# Changing a nanobody against RimM

The nanobody covers a largely hydrophobic surface of loops, strands and a helical stretch on ribosome maturation factor RimM from Erysipelotrichia.

Target sequence: MTHQYLLIGYVVGPFSLDGTLKILSKTDFAEQRYHPGNSLILFDPKKERSTTVHVVNFRASGSFDFVKFAEINSPEDAIKFKRFEVRAKKDYSLLSDDSYFFDDLIGCEVINEAGEALGIVGVVEQFPAHITLRIKREKQKDFFVPFIQVFIRNVDIKQKIIEINVIEGML

Starting nanobody: QVQLQESGGGLVQAGGSLRLSCAASGSSISKLDVGWYRQAPGKQREFVAISILRTTLYAGSVKGRFTISRDNAKNTVYLQMNSLEPEDTAVYYCNVVKGLTDYWGQGTQVTVSA

Predicted structure:
């Protein structure tokens, strides 16, 4: 399982003669996702095939995002993408900050970039340089992860998941 | 090299508010980990607030009274401190992490009187 892309919408069909797509919105960040020049993926879930597209302009109305892509220039082109998924690369810089306590890190599952479980946060230690996570593992020694973005790829307190960048010697 | 200068400390009565600022130079902080720590007399430096990626974490002792923020255009980190208590009396330090290196300011004194 890869976590490289997020679903941000479903293509409903063509909207205008210039090939603009009507997209059922599945994102709270449509303005940022459909910023002109951004690269997105139109994914066919039936054939598991992807087409890369580039945003020209965007307008939101109700539950729908109306997006002109540079590669789609007619209703005939646009209809080919009906029912495709619109996907964006994960970019954690687009999420708003969520506020938590550092004790909320205790009990989070720690995973690597491939989504494989590495252990559970057992202790959050406050030492002179950084907050450091002590990760407990079954039948293996605890290991330590400094809580800085060199090592921390993602923090999701609601799902109790911390994704880390594993480096040589860490485990 | 990142250089940090805190300001906004001072004397305030219990229940009052202060806004601490930390002006950074030498590097943009927009993609860096930023945080606030404090040290009371005779105690170890302790974590107050950190902003890492898009997640913000707070010490339990600040109980929703403090808010860390940043203004990337001004290259400045803030700590809004509300409902201050005498136990919040400390020197407050701004922290920025670039790569594996921590950068610290010289600190700003906050004193909360009863």

Structures and binding outcomes alike are predictions from a modelled interface, not measurements. Numbering runs sequentially along each chain, without an antibody scheme. Each step changes the template, the best nanobody so far, and the residues it contacts are always the target's.

## Leu57Phe

Leu57 in CDR2 rests against target Tyr100, Leu105 and Phe147. What is the binding consequence of Leu57Phe?

Result: Greatly reduced predicted binding, so the template stays. No reliable pose emerges; the rigid ring may fit poorly among its present neighbours.

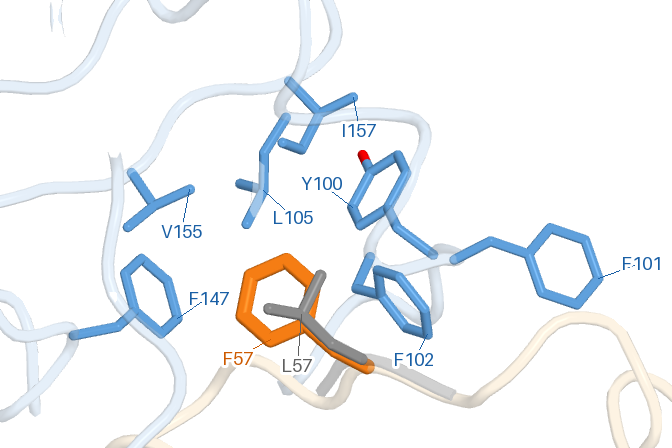
Leu57Phe overlaid near target Tyr100, Leu105 and Phe147, with the old side chain gray, the new orange and the target blue. Throughout, dashed lines are the polar contacts of just the one model drawn; the discussion ignores those that don't recur across predictions.

## Arg54Tyr

Arg54 in CDR2 lies against target Ser93 and Leu94. Which direction does binding move with Arg54Tyr?

Result: Sharply downward, by prediction, and the change is dropped. The variant cannot be placed confidently, so contacts offer no explanation.

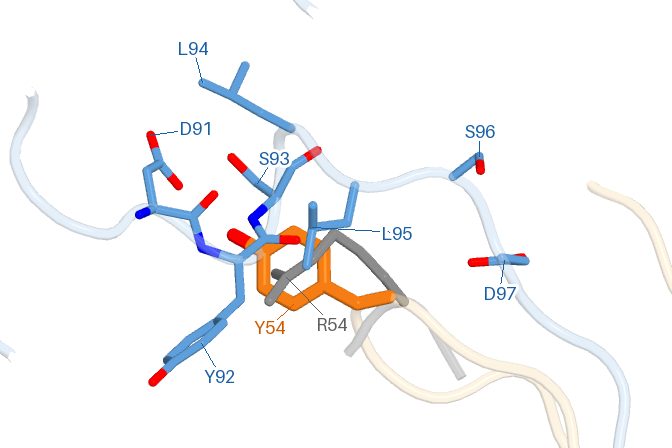
Arg54Tyr overlaid near target Ser93 and Leu94.

## Ile50Met, Leu53Val, Thr55Phe and Thr56Asn

In CDR2, Ile50 grazes target Phe147, Leu53 meets Ile152 and Arg153, and Thr55 meets Val155. Thr56 forms backbone hydrogen bonds with Asp98 and Tyr100. Are these four changes likely to harm binding?

Result: No, they are predicted to be about neutral, and the template stays. Met50 and Phe55 engage target Phe147, but Val53 loses both partners, Asn56 loses the Asp98 bond, and nanobody Ile52 leaves Gln149 and Ile152. Gains and losses plausibly cancel.

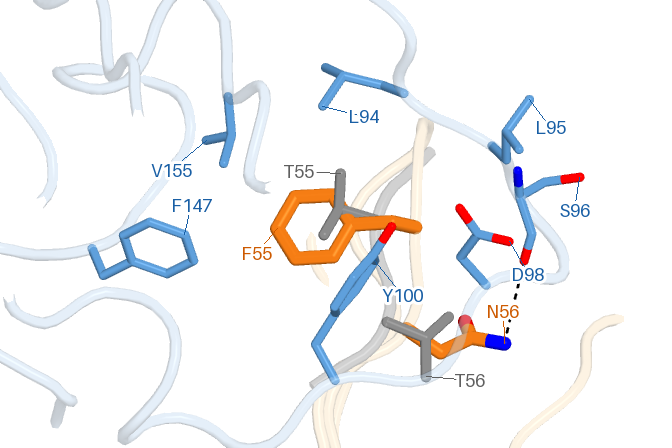
Thr55Phe and Thr56Asn beside target Asp98, Tyr100, Phe147 and Val155.

## Ile52Lys and Leu57Pro

Ile52 in CDR2 nestles among target Phe147, Ile148, Gln149 and Ile152, while Leu57 meets Tyr100, Leu105 and Phe147. Does this pair of changes leave binding intact?

Result: No, it severely impairs predicted binding and is discarded. There is no dependable pose. Lysine may bury a charge and proline may distort the backbone, but their effects are not separated.

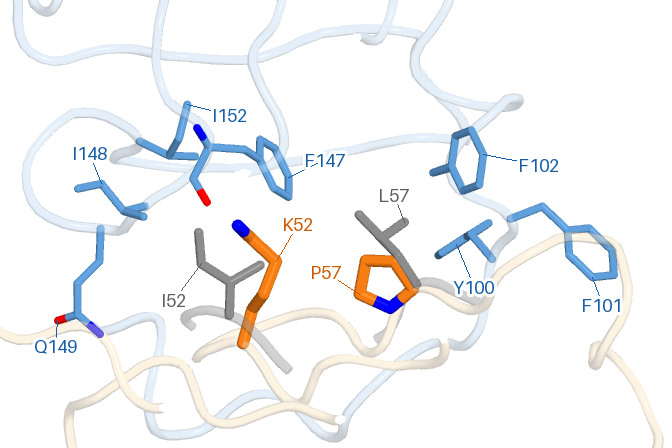
Ile52Lys and Leu57Pro overlaid near target Tyr100, Phe147 and Ile152.

## Leu53Ala and Val97Ala

Leu53 contacts target Ile152 and Arg153, and Val97 in CDR3 contacts Ile148. In which direction, if any, do two alanines shift binding?

Result: Downward: predicted binding deteriorates, and neither is kept. The pose is uncertain, but shortening both side chains probably removes useful hydrophobic contact.

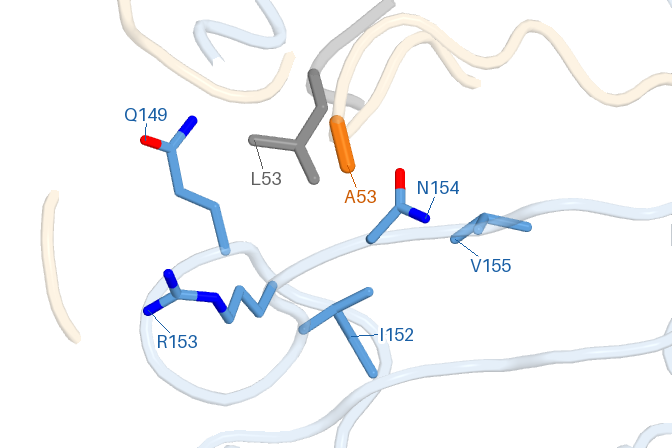
Leu53Ala overlaid near target Ile152 and Arg153.

## Leu57Lys

Leu57 occupies the patch formed by target Tyr100, Leu105 and Phe147. How is binding affected by Leu57Lys?

Result: Very negatively in the prediction, so leucine stays. No trustworthy pose is found. Lysine would presumably shed water here without finding a partner for its charge.

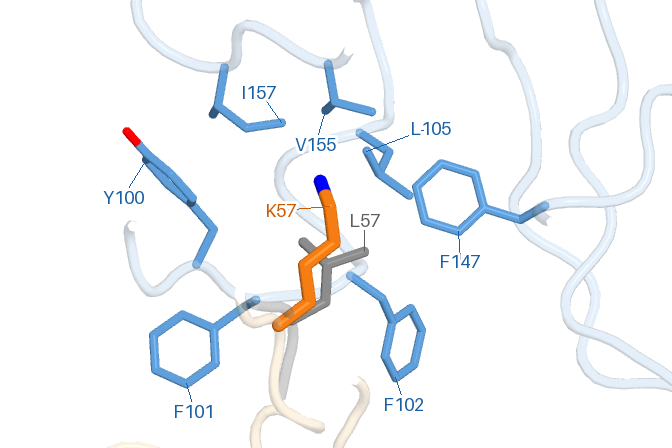
Leu57Lys overlaid near target Tyr100, Leu105 and Phe147.

## Gly99Pro

Gly99 in CDR3 only brushes target Ile148 and Val150. What does Gly99Pro mean for binding?

Result: Reduced predicted binding, and glycine remains. Placement is uncertain; proline may restrict a loop shape that flexible glycine allows.

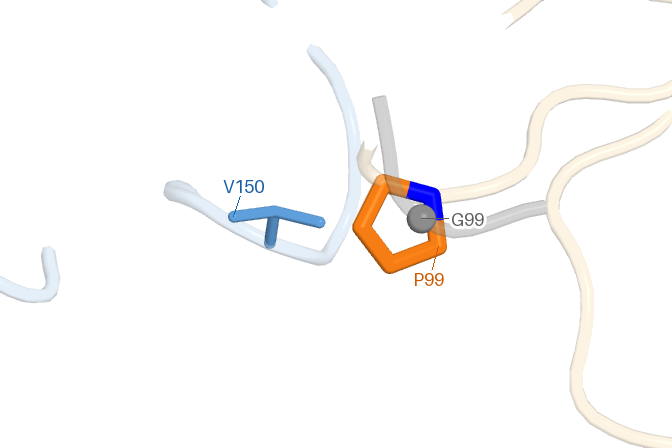
Gly99Pro overlaid near target Val150.

## Thr56Lys

Thr56 pairs its backbone with those of target Asp98 and Tyr100. Which way does binding move with Thr56Lys?

Result: Upward, by prediction, and Lys56 joins the template. It keeps both hydrogen bonds and adds contact with target Ser99. That contact may explain the gain, perhaps helped by a positive charge near target Asp97 and Asp98.

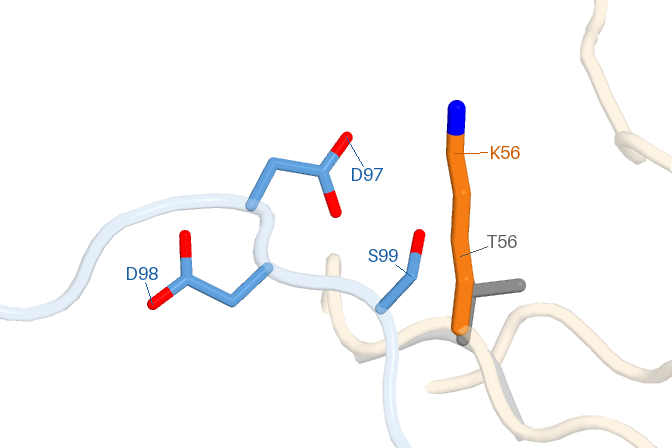
Thr56Lys beside target Asp97, Asp98 and Ser99.

## Tyr58Gln and Asp102Tyr

Tyr58 in CDR2 touches target Ser99 and pairs with the backbone of Tyr100 and Phe102. Asp102 in CDR3 hydrogen-bonds to His130. Are these changes likely to harm binding?

Result: No, they are predicted to be beneficial, and both enter the template. Gln58 keeps the backbone pairing, hydrogen-bonds to Ser99 and meets Phe101. Tyr102 trades the His130 bond for packing, while nanobody Leu53 and Thr55 gain contact with Asn154 and Val155, respectively. Either change could be responsible.

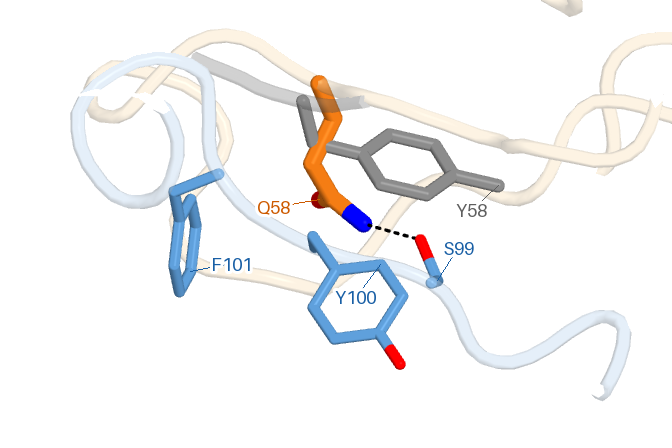
Tyr58Gln beside target Ser99, Tyr100 and Phe101.

## Thr55Val

Thr55 leans on target Val155. Does Thr55Val leave binding intact?

Result: Yes, predicted binding is essentially untouched, and the template keeps threonine. Similarly sized valine makes the same contact, suggesting that the hydroxyl matters little.

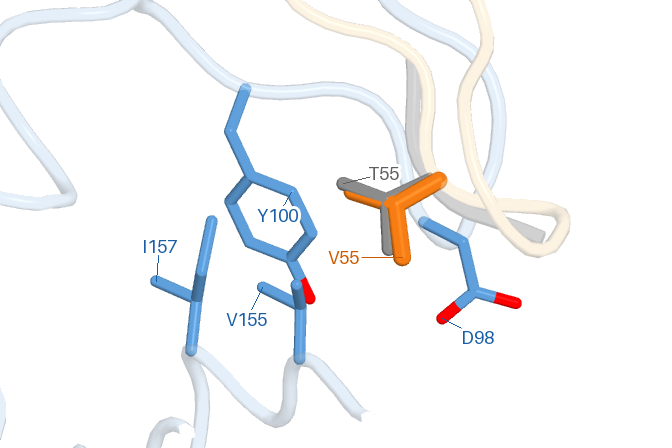
Thr55Val overlaid near target Tyr100 and Val155.

## Ile52Leu and Leu57Phe

Ile52 contacts target Phe147, Ile148, Gln149 and Ile152. Leu57 now touches Phe102 as well as Tyr100, Leu105 and Phe147. In which direction, if any, do these changes shift binding?

Result: Steeply downward in the prediction, so both are rejected. No pose is convincing. Both positions remain hydrophobic, which points to shape as the difficulty.

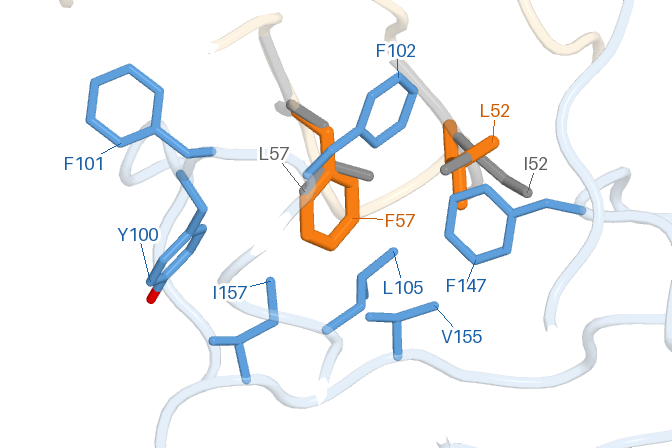
Leu57Phe and Ile52Leu overlaid near target Tyr100, Phe102 and Phe147.

## Leu32Tyr and Ala59Phe

Leu32 in CDR1 skims target Gln149, and Ala59 in CDR2 scarcely reaches Phe101. How is binding affected by two aromatic replacements?

Result: Very negatively, by prediction, and the template stands. Without a reliable pose, crowding or disturbed loop structure is only a guess.

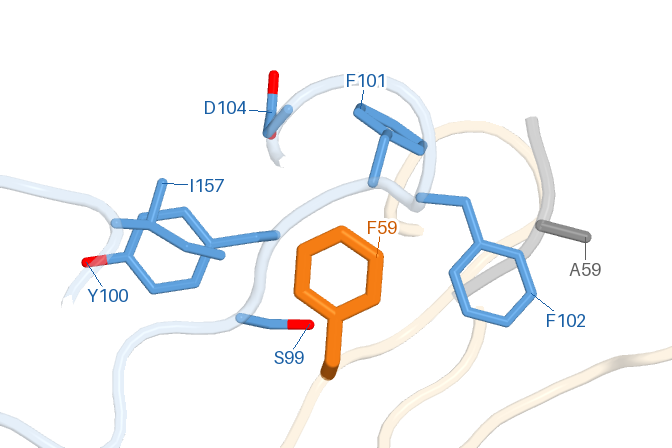
Ala59Phe overlaid near target Phe101 and Phe102.

## Ile50Thr, Leu53Phe, Gln58Glu and Leu100Gln

Ile50 meets target Phe102 and Phe147, and Leu53 spans Gln149 and Ile152 through Asn154. Gln58 hydrogen-bonds to Ser99, while Leu100 in CDR3 covers Val150 and Phe151. What is the consequence of changing all four?

Result: Greatly reduced predicted binding, and none is kept. Phe53 and Gln100 retain their partners, but Thr50 loses Phe147, Glu58 loses the Ser99 bond, and nanobody Leu57 leaves Leu105. These losses probably outweigh new framework contacts with target Pro128.

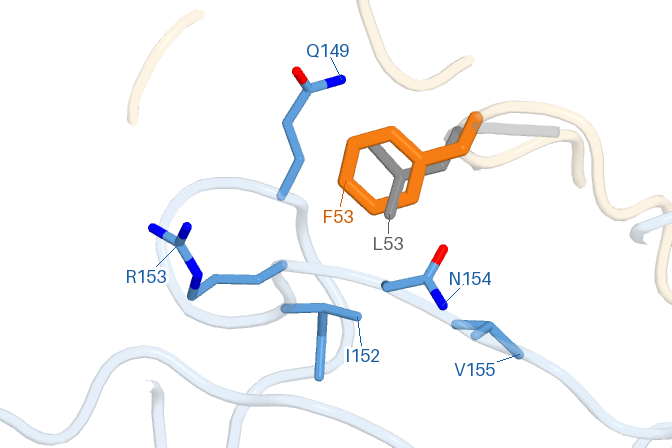
Leu53Phe beside target Gln149, Ile152, Arg153 and Asn154.

## Ile50Phe

Ile50 sits against target Phe102 and Phe147. Which direction does binding move with Ile50Phe?

Result: Nowhere much; the prediction stays flat, and isoleucine remains. Phe50 keeps both partners and reaches Ile131, so there seems to be room for a ring but little reward.

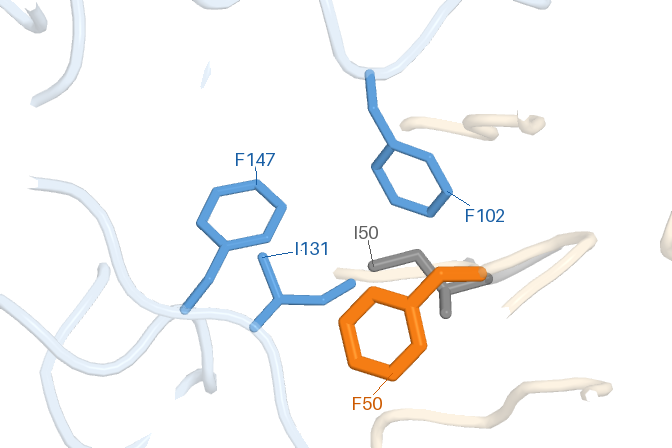
Ile50Phe beside target Phe102, Ile131 and Phe147.

## Ile52Leu and Arg54Tyr

Ile52 engages target Phe147, Ile148, Gln149 and Ile152, while Arg54 now just grazes Ser96 and Asp97. Are these changes likely to harm binding?

Result: Yes, they are predicted to be very harmful and are dropped. Leu52 holds only Phe147, and Tyr54 hardly reaches Arg153 and Asn154. Nanobody Ile50 loses Phe102, and Leu53 loses Ile152 and Arg153. Altered branching at 52 may unseat the loop, though that change is not isolated.

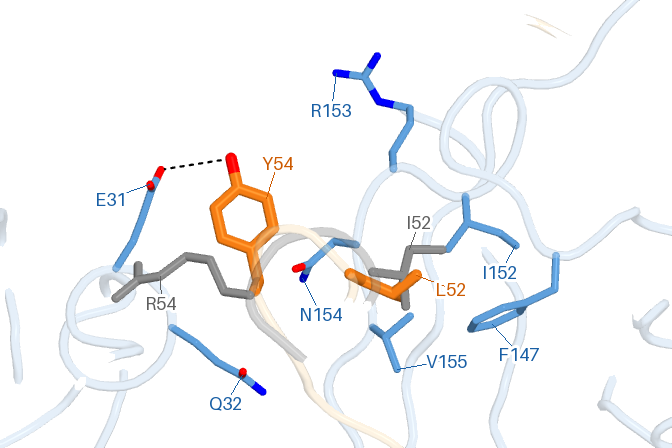
Ile52Leu and Arg54Tyr overlaid near target Phe147, Ile152 and Arg153.

## Leu57Gln

Leu57 lies among target Tyr100, Phe102, Leu105 and Phe147. Does Leu57Gln leave binding intact?

Result: No, it badly impairs predicted binding, so the template stays. The pose is unresolved, but even an uncharged polar group appears unsuited to this hydrophobic pocket.

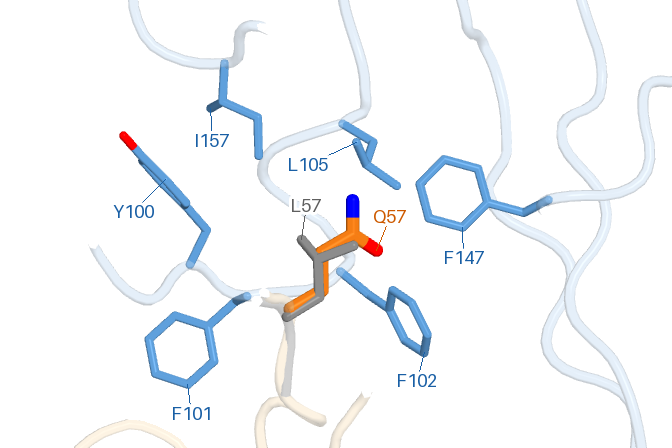
Leu57Gln overlaid near target Tyr100, Phe102, Leu105 and Phe147.

## Ile50Leu, Arg54Tyr, Thr55Val and Leu57Phe

Ile50 contacts target Phe102 and Phe147, Arg54 brushes Ser96 and Asp97, and Thr55 meets Val155. Leu57 fills the pocket of Tyr100, Phe102, Leu105 and Phe147. In which direction, if any, do these changes shift binding?

Result: Upward: predicted binding improves, and all four enter the template. Phe57 keeps the pocket contacts and reaches Ile157, Val55 adds Tyr100, Leu50 retains its partners, and Tyr54 has no stable contact. Nanobody Tyr37 gains Pro128, while Gln58 loses its backbone bond to Phe102.

Leu57Phe and Arg54Tyr each fare far worse alone in the starting design, so context matters. Leu50, Val55 or the changes already adopted may help the ring settle, but no step separates them.

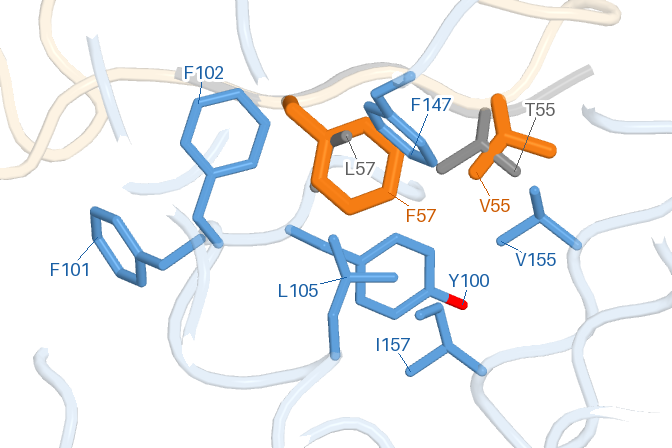
Leu57Phe and Thr55Val overlaid near target Tyr100, Phe147, Val155 and Ile157.

## What does this target want from a binder?

The best design carries Ile50Leu, Arg54Tyr, Thr55Val, Thr56Lys, Leu57Phe, Tyr58Gln and Asp102Tyr, and is predicted to bind far better than the start.

Its sequence: QVQLQESGGGLVQAGGSLRLSCAASGSSISKLDVGWYRQAPGKQREFVALSILYVKFQAGSVKGRFTISRDNAKNTVYLQMNSLEPEDTAVYYCNVVKGLTYYWGQGTQVTVSA

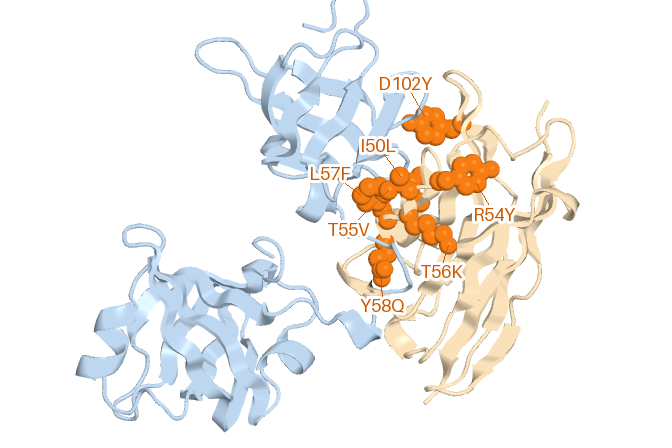
The whole complex, with the target pale blue, the nanobody pale orange and changed side chains as orange spheres.

The predictions favor a hydrophobic CDR2 core around target Phe147. That means isoleucine at nanobody position 52, a nonpolar side chain at 50, and leucine at 57, or phenylalanine in the company of the other adopted changes. Position 55 accepts threonine or valine.

Beside this core, they favor backbone pairing of nanobody positions 56 and 58 with target Tyr100, with lysine at 56 and, tested together, glutamine at 58 and tyrosine at 102. Nanobody Asp33 hydrogen-bonds to target Gln149, while nanobody Leu53, Val97 and Leu100 cover the neighbouring surface.

They disfavor charged or polar side chains at 57, proline at 99, and the tested combinations that replace Ile52, trim 53 and 97, or put aromatic rings at 32 and 59.